Q: The target is a bacterial FeoA family protein: MVPLAMCKEGEKVVVKGITGGRGIRTRLEGLGIVPGTVMEVLKSGPGPVVVKINGSRVALGFGEAMKIYVEEGA

The starting binder is a nanobody, numbered sequentially: EVQLVESGGGLVQPGRSLTLSCAASGFTVSDYIMGWYRQAPGKQRELVAAIDGDTPSYADSVKGRFTISRDNAKNSIYLQMNSLRPEDTALYYCAAYEDDDDDDPYWGQGTQVTVSS

Predicted structure:
Amino acid sequence: MVPLAMCKEGEKVVVKGITGGRGIRTRLEGLGIVPGTVMEVLKSGPGPVVVKINGSRVALGFGEAMKIYVEEGA
Amino acid sequence: EVQLVESGGGLVQPGRSLTLSCAASGFTVSDYIMGWYRQAPGKQRELVAAIDGDTPSYADSVKGRFTISRDNAKNSIYLQMNSLRPEDTALYYCAAYEDDDDDDPYWGQGTQVTVSS
């Protein structure tokens, strides 16, 4: 289990948990990012991380991507 | 003025250890997400270790061999690299990220680590 920020381009991952305060959790939940969400990493850092969720592209800051914990093999 | 200065790189034999240091000025390291990247010739720059608050994280290729740490009194971070392998040969960069910002990180100049017989 690693932060999303450490994932490589092309990986498919499943969200296992989100750390941080309620503001970041609420914002990520509004983007459809909750435990169980499947994401494909389209672009990895340094800088913003871009994922594909349900057919949509979502850009995440590095700090956000460090607070989303995932496992490989989605 | 924000500055990150890496040091501690060198030429070492496989199986040996090195400690990299990154001294920061212009900001407080405990307020930022701090990381170590490396880039081998012809490869993409990769994140190998990061520390967010008191929680370290590691790439699988270095887990169990590398340890990131922070010394708030010296406003510095370190990378302890044990059991070095030739594939660890790279230019190592210190990076500092603002917490929830989508800006690029601040970078140091890099310090070269070469692992060779």

A: Every structure and binding effect here comes from computed models of the complex, not from measurement.

Q: Take S57A with D102S. Is this candidate a worse binder than the start?

A: No, it is predicted to bind about the same, so the start stays. In CDR2, Ala57 rests on the target's Pro3 and Met6 as serine does. In CDR3, Ser102 only grazes the target. The binder's Asp100 gains a backbone hydrogen bond to target Gly63 and a salt bridge to Lys67, without net benefit.

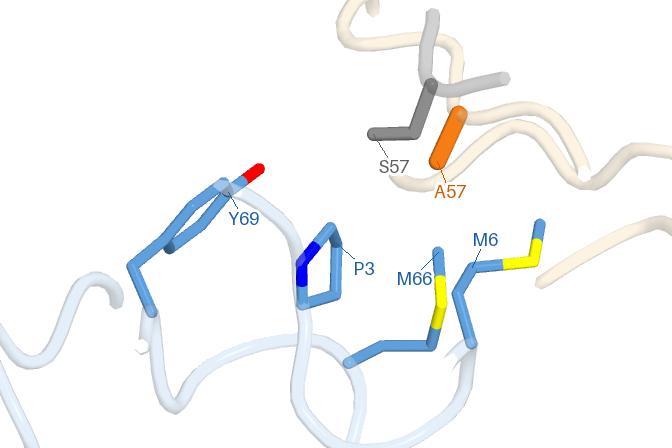
S57A beside target Pro3, Met6, Met66 and Tyr69, with the old side chain gray, the new one orange and target residues blue. Dashes in these pictures mark polar contacts in a single prediction; the text follows the consensus of the predictions, so the two can differ.

Q: Is the candidate with D99H and D101F predicted to bind more strongly?

A: No, it appears comparable, and neither change is kept. Phe101 reaches target Arg27 and Glu64, where aspartate has no steady contact. However, His99 gives up a faint touch on target Gly63, and the binder's Pro105 leaves target Pro46, so gains and losses may cancel.

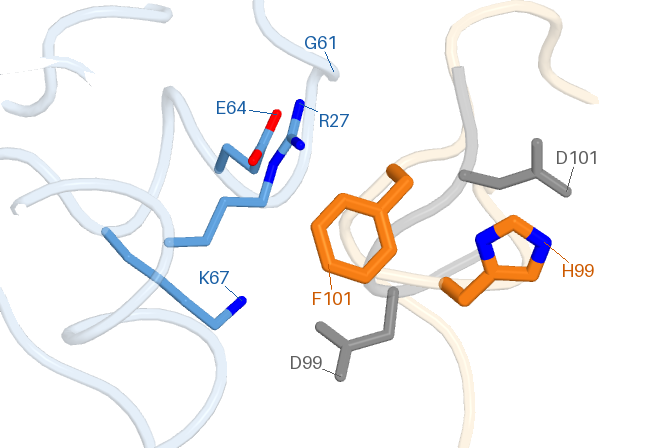
D101F and D99H with target Arg27, Gly61, Glu64 and Lys67.

Q: Do T55S and P105I push affinity up or down?

A: Neither, the models suggest, so the start stands. Binder residue 55 skims target Tyr69 either way, and Ile105 lies against target Pro46 just as proline does.

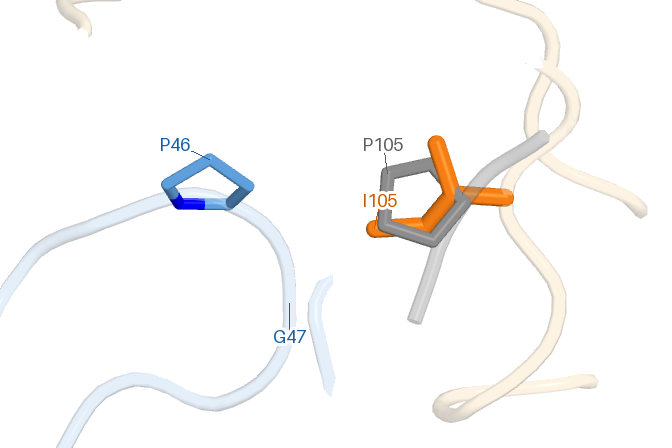
P105I beside target Pro46 and Gly47.

Q: Which way does affinity move with Y58I and D101Y?

A: Upward in the prediction, making this the best design so far. Unlike aspartate, Tyr101 lies against target Arg27 and Glu64, and a neutral ring may suit that mixed-charge patch. Ile58, like the tyrosine before it, hardly reaches the target. Elsewhere, the binder's Leu47, Ala50 and Asp100 gain contacts with target Ala5, Phe62 and Ile24, respectively. Neither change can be credited alone.

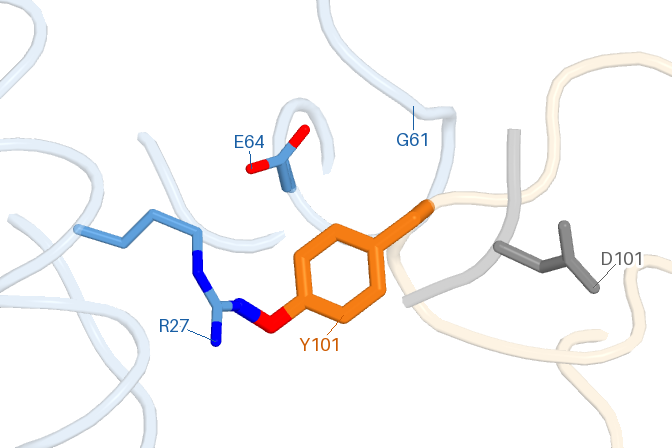
D101Y with target Arg27, Gly61 and Glu64.

Q: On that new background, would I regret ordering S57A alone?

A: No, it improves predicted binding and is carried forward. Here Ser57 only brushes the target, whereas Ala57 settles against its Pro3, Met6 and Met66. Dropping the hydroxyl probably suits this nonpolar patch, although no gain shows when it accompanies D102S on the starting design.

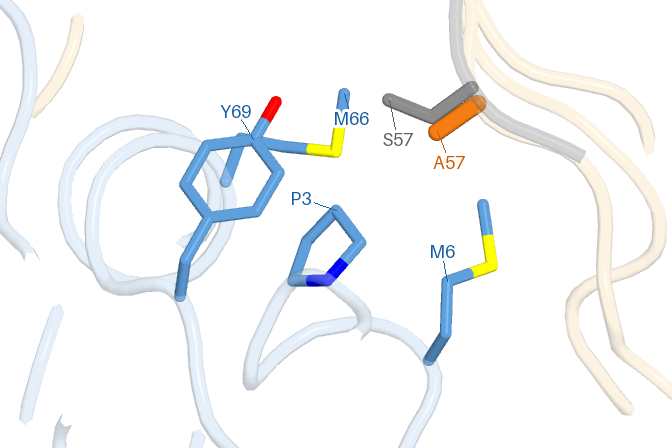
S57A among target Pro3, Met6, Met66 and Tyr69.

Q: Now add D102S. Does that weaken binding, as my colleague thinks?

A: No, modelled binding is comparable, and Asp102 stays. Serine loses the backbone hydrogen bond to target Phe62, and the binder's Ala57 slips off target Met66. A new hydrogen bond from the binder's Tyr97 to the backbone of target Gly47 may compensate.

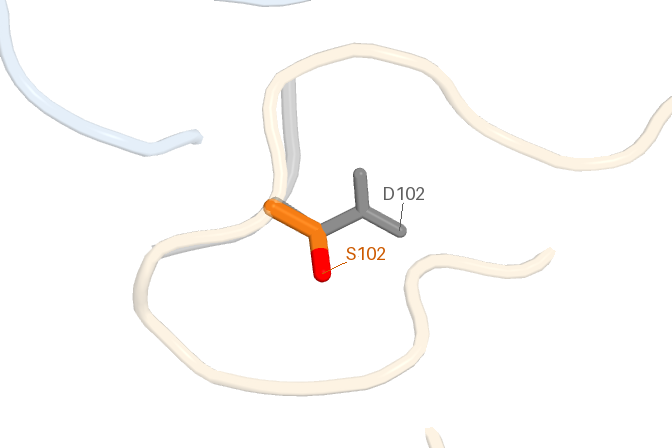
D102S, with no target residue near enough to be drawn.

Q: With A50I and D100Y, is the candidate worse than the best design so far?

A: Yes, it is predicted to be far worse and is dropped. No reliable pose emerges, so only the old contacts offer clues. Ala50 sits against target Phe62 and Met66, where isoleucine may not fit. Asp100 forms backbone hydrogen bonds with target Gly63 and Glu64, plus a salt bridge to Lys67 that tyrosine cannot make.

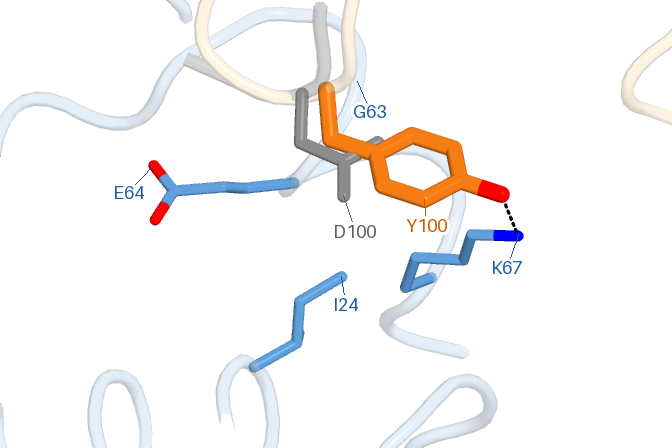
D100Y with target Ile24, Gly63, Glu64 and Lys67.

Q: Are A59I and D102Y predicted to strengthen binding?

A: No, binding appears weaker, so both are left out. Residue 59 stays at the fringe of target Met6. Tyr102 loses the backbone bond to target Phe62 and only grazes Gly61, so its ring seems to offer little in return. The binder's Ala57 also parts from target Met66.

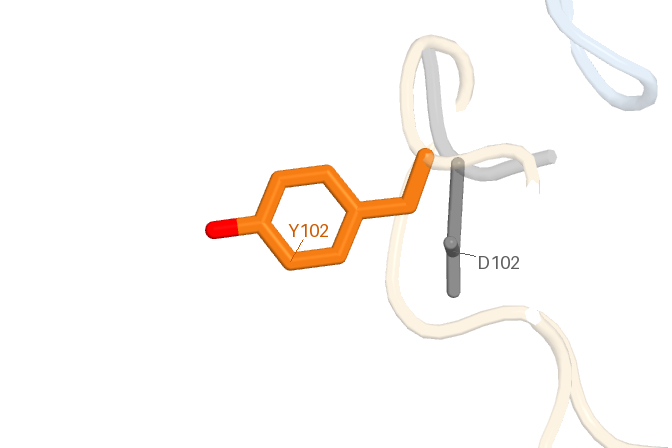
D102Y, with no target residue within drawing range.

Q: What is your view of D52L with D102S: affinity up or down?

A: Down, by prediction, and the pair is set aside. Leu52 touches target Met66 and Lys67 but cannot replace the salt bridge from Asp52 to that lysine. Since D102S alone is about neutral, the lost charge pair is the likelier cause.

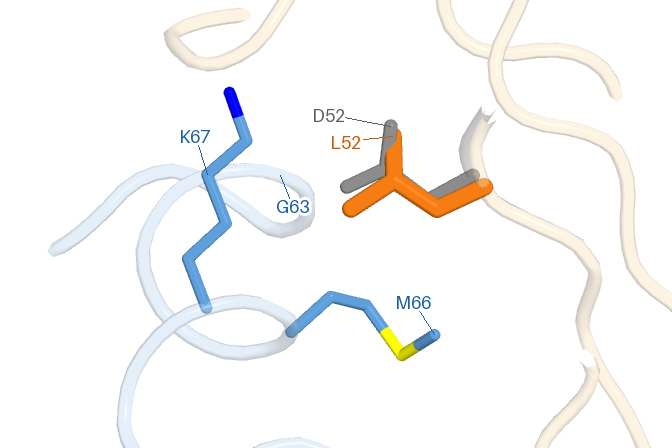
D52L beside target Gly63, Met66 and Lys67.

Q: Where do A59E and Y101E take the affinity?

A: Downward in the models, so neither is adopted. Both make new salt bridges, Glu59 with target Lys8 and Glu101 with target Arg27. But Glu101 also sits close to the target's negative Glu64. That repulsion and the loss of the tyrosine ring may outweigh the new pairs.

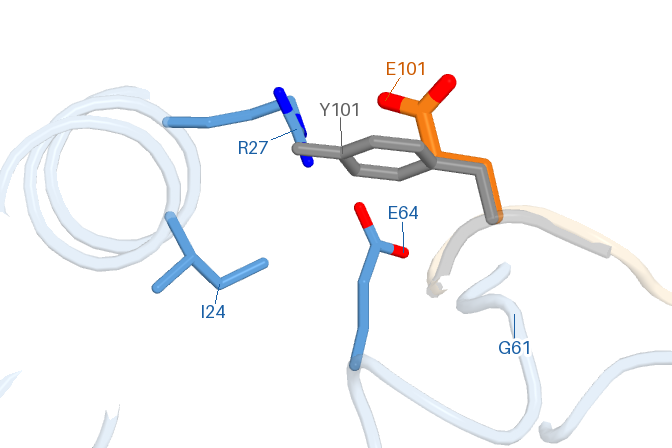
Y101E with target Ile24, Arg27, Gly61 and Glu64.

Q: Is D102P something I'd regret ordering?

A: Probably; predicted binding gets far worse, so aspartate remains. Pro102 meets target Pro48, but the backbone bond to Phe62 disappears. The binder's Ala50, Ala57 and Asp100 lose packing too. Proline has no amide hydrogen and restricts the backbone, so it may reshape CDR3 and shift the wider fit.

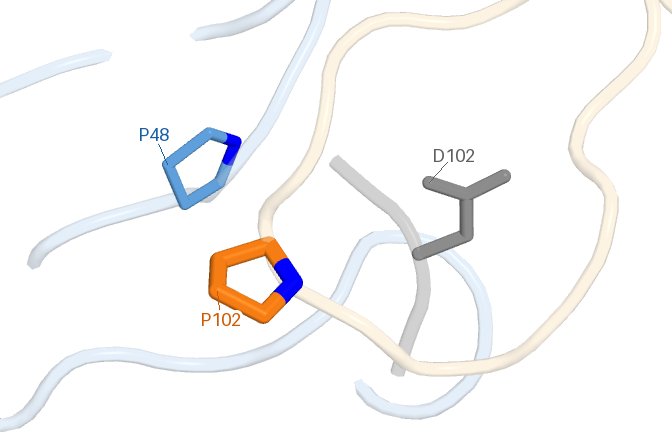
D102P near target Pro48, with the old binder laid onto the new pose.

Q: For Y97F with D102S, my colleague expects poorer binding. Do you agree?

A: Yes, it is predicted to bind more poorly and is not kept. Phe97 still rests on target Phe62, and Ser102 here retains the backbone bond. Yet the binder's Ala50 loses target Phe62, and its Ala57 loses target Met66. Given that D102S alone is tolerated, the Tyr97 hydroxyl may matter, though its contacts don't show how.

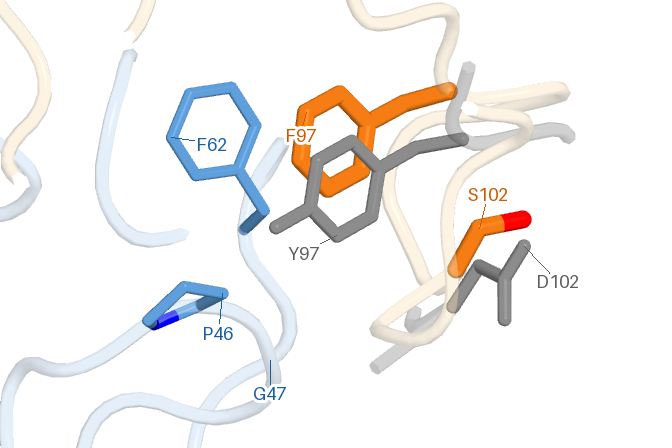
Y97F and D102S with target Pro46, Gly47 and Phe62.

Q: Do A50K and Y101L leave the binder worse than the best design so far?

A: Yes, far worse by prediction, and both are discarded. The models find no dependable pose. Lysine would put a long, charged chain where alanine meets the target's nonpolar Phe62 and Met66, while Leu101 removes the ring lying on target Arg27 and Glu64. Either could contribute.

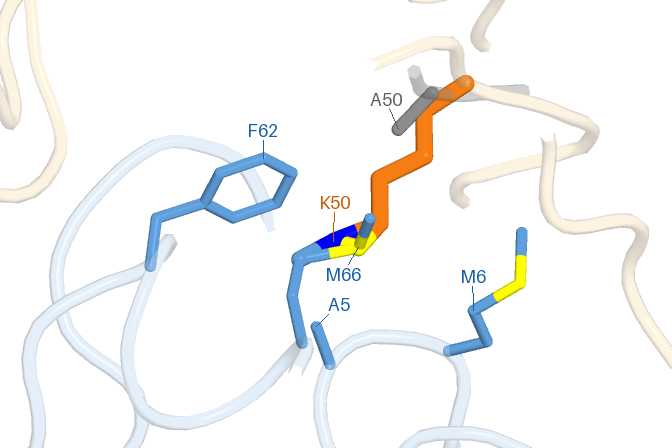
A50K among target Ala5, Met6, Phe62 and Met66.

Q: Is the D52E candidate expected to bind more strongly?

A: No, it is expected to bind more weakly, so Asp52 stays. Glutamate keeps the salt bridge to target Lys67, but the binder's Ala57 loses target Met66. Charge alone seems insufficient, and the longer side chain may nudge CDR2 out of position.

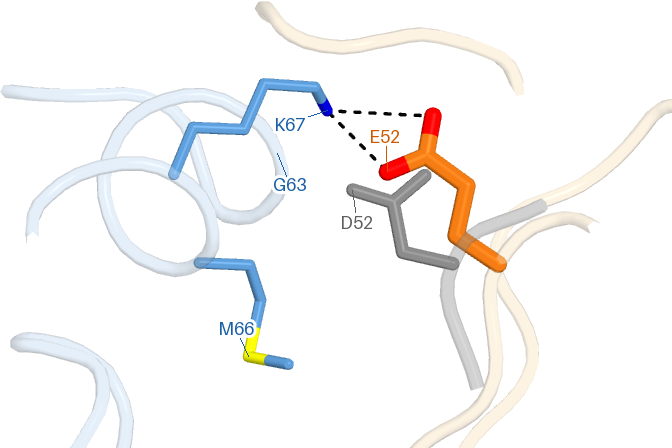
D52E beside target Gly63, Met66 and Lys67.

Q: Would you say I58Y and D103Y raise or lower affinity?

A: They raise predicted affinity, and this becomes the best design so far. Asp103 lies on target Gly47 and Pro48, whereas Tyr103 spreads over Pro48, Leu60 and Gly61, an uncharged surface that plausibly suits a ring. The restored Tyr58 only skims target Met6, as isoleucine does. The binder's Arg45 gains target Pro46, while its Ala57 loses target Met66. The contacts point toward Tyr103, but the pair doesn't isolate it.

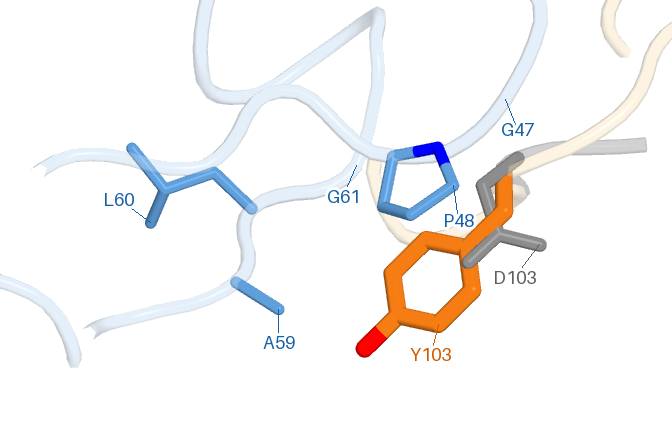
D103Y with target Gly47, Pro48, Ala59, Leu60 and Gly61.

Q: In which direction do A50M and Y97I move affinity?

A: Sharply downward in the prediction, so neither is retained. There is no trustworthy pose to inspect. The binder's Ala50 and Tyr97 both touch target Phe62, so adding bulk at one and removing a ring at the other may spoil the fit around it.

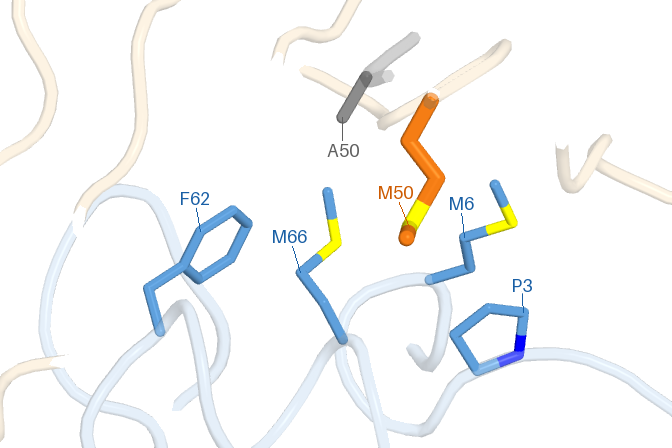
A50M among target Pro3, Met6, Phe62 and Met66.

Q: If I order A50S with D100F, will I regret it?

A: Probably; computed binding is far worse, and the pair is rejected. Ser50 hardly reaches target Phe62 and Met66, perhaps because a hydroxyl suits them poorly. Phe100 keeps its packing and the backbone bond to target Gly63, but loses the bond to Glu64 and the salt bridge to Lys67. The two effects can't be separated.

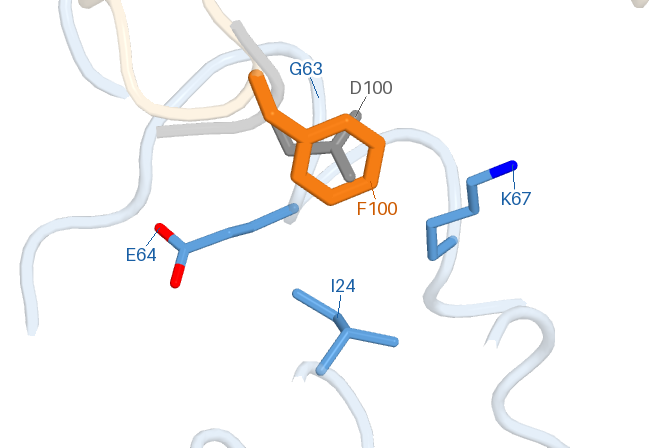
D100F with target Ile24, Gly63, Glu64 and Lys67.

Q: Does Y103N bind more poorly than the best design so far, as my colleague believes?

A: Yes, the prediction agrees, so Tyr103 stays. Asn103 hydrogen-bonds to the backbone of target Phe62 but no longer reaches Leu60. The binder's Asp102 loses its own bond to that phenylalanine, and its Arg45 leaves target Pro46. This single change suggests that a broad ring serves better here than a small polar group.

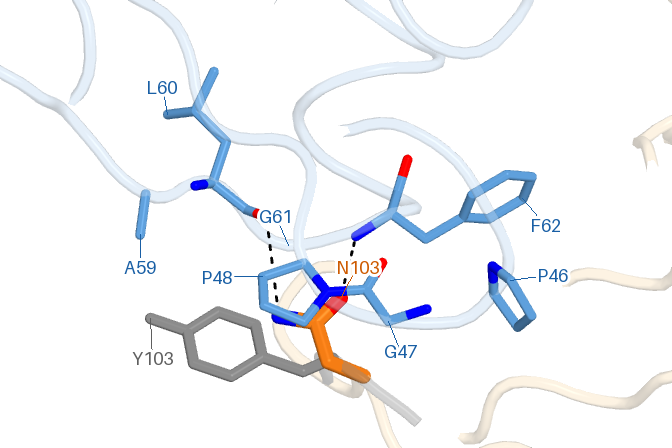
Y103N with target Pro46, Gly47, Pro48, Ala59, Leu60, Gly61 and Phe62.

Q: Which design ranks highest overall?

A: The one carrying S57A, D101Y and D103Y, with Tyr58 as in the start. It has a confidently modelled interface and is predicted to bind far better than the starting design: EVQLVESGGGLVQPGRSLTLSCAASGFTVSDYIMGWYRQAPGKQRELVAAIDGDTPAYADSVKGRFTISRDNAKNSIYLQMNSLRPEDTALYYCAAYEDDYDYDPYWGQGTQVTVSS

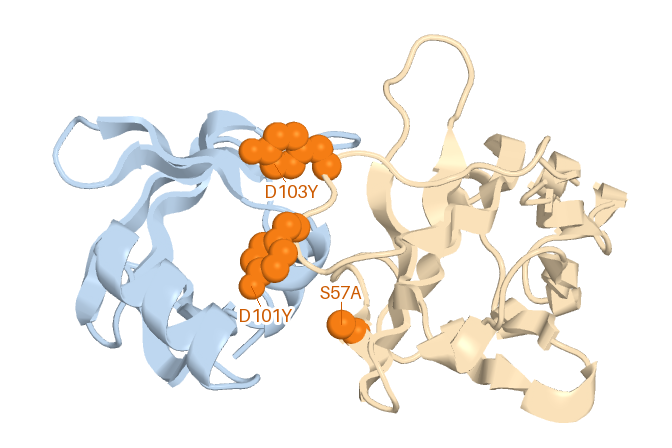
The whole final complex, with the target pale blue, the binder pale orange and side chains that differ from the start as orange spheres.

Q: What does this target want from a binder?

A: The predictions favor close, largely nonpolar packing around target Phe62, supplied by the binder's Ile33, Leu47, Ala50 and Tyr97, with a small Ala57 against target Pro3 and Met6. The framework's Tyr37, Arg45 and Trp107 cover target Pro46. Aspartates at binder positions 52 and 100 pair with target Lys67, while the backbone at 100 and 102 bonds to the target's Phe62 to Glu64 stretch. Tyrosine is favored at binder position 101, over target Arg27 and Glu64, and at 103, over target Pro48, Leu60 and Gly61.

In the binder, the predictions argue against lengthening Asp52 or removing its charge, and against proline at 102 or asparagine at 103. Every candidate replacing Ala50, Tyr97, Asp100 or Tyr101 also fares worse, though always alongside another change, so those individual preferences are less certain.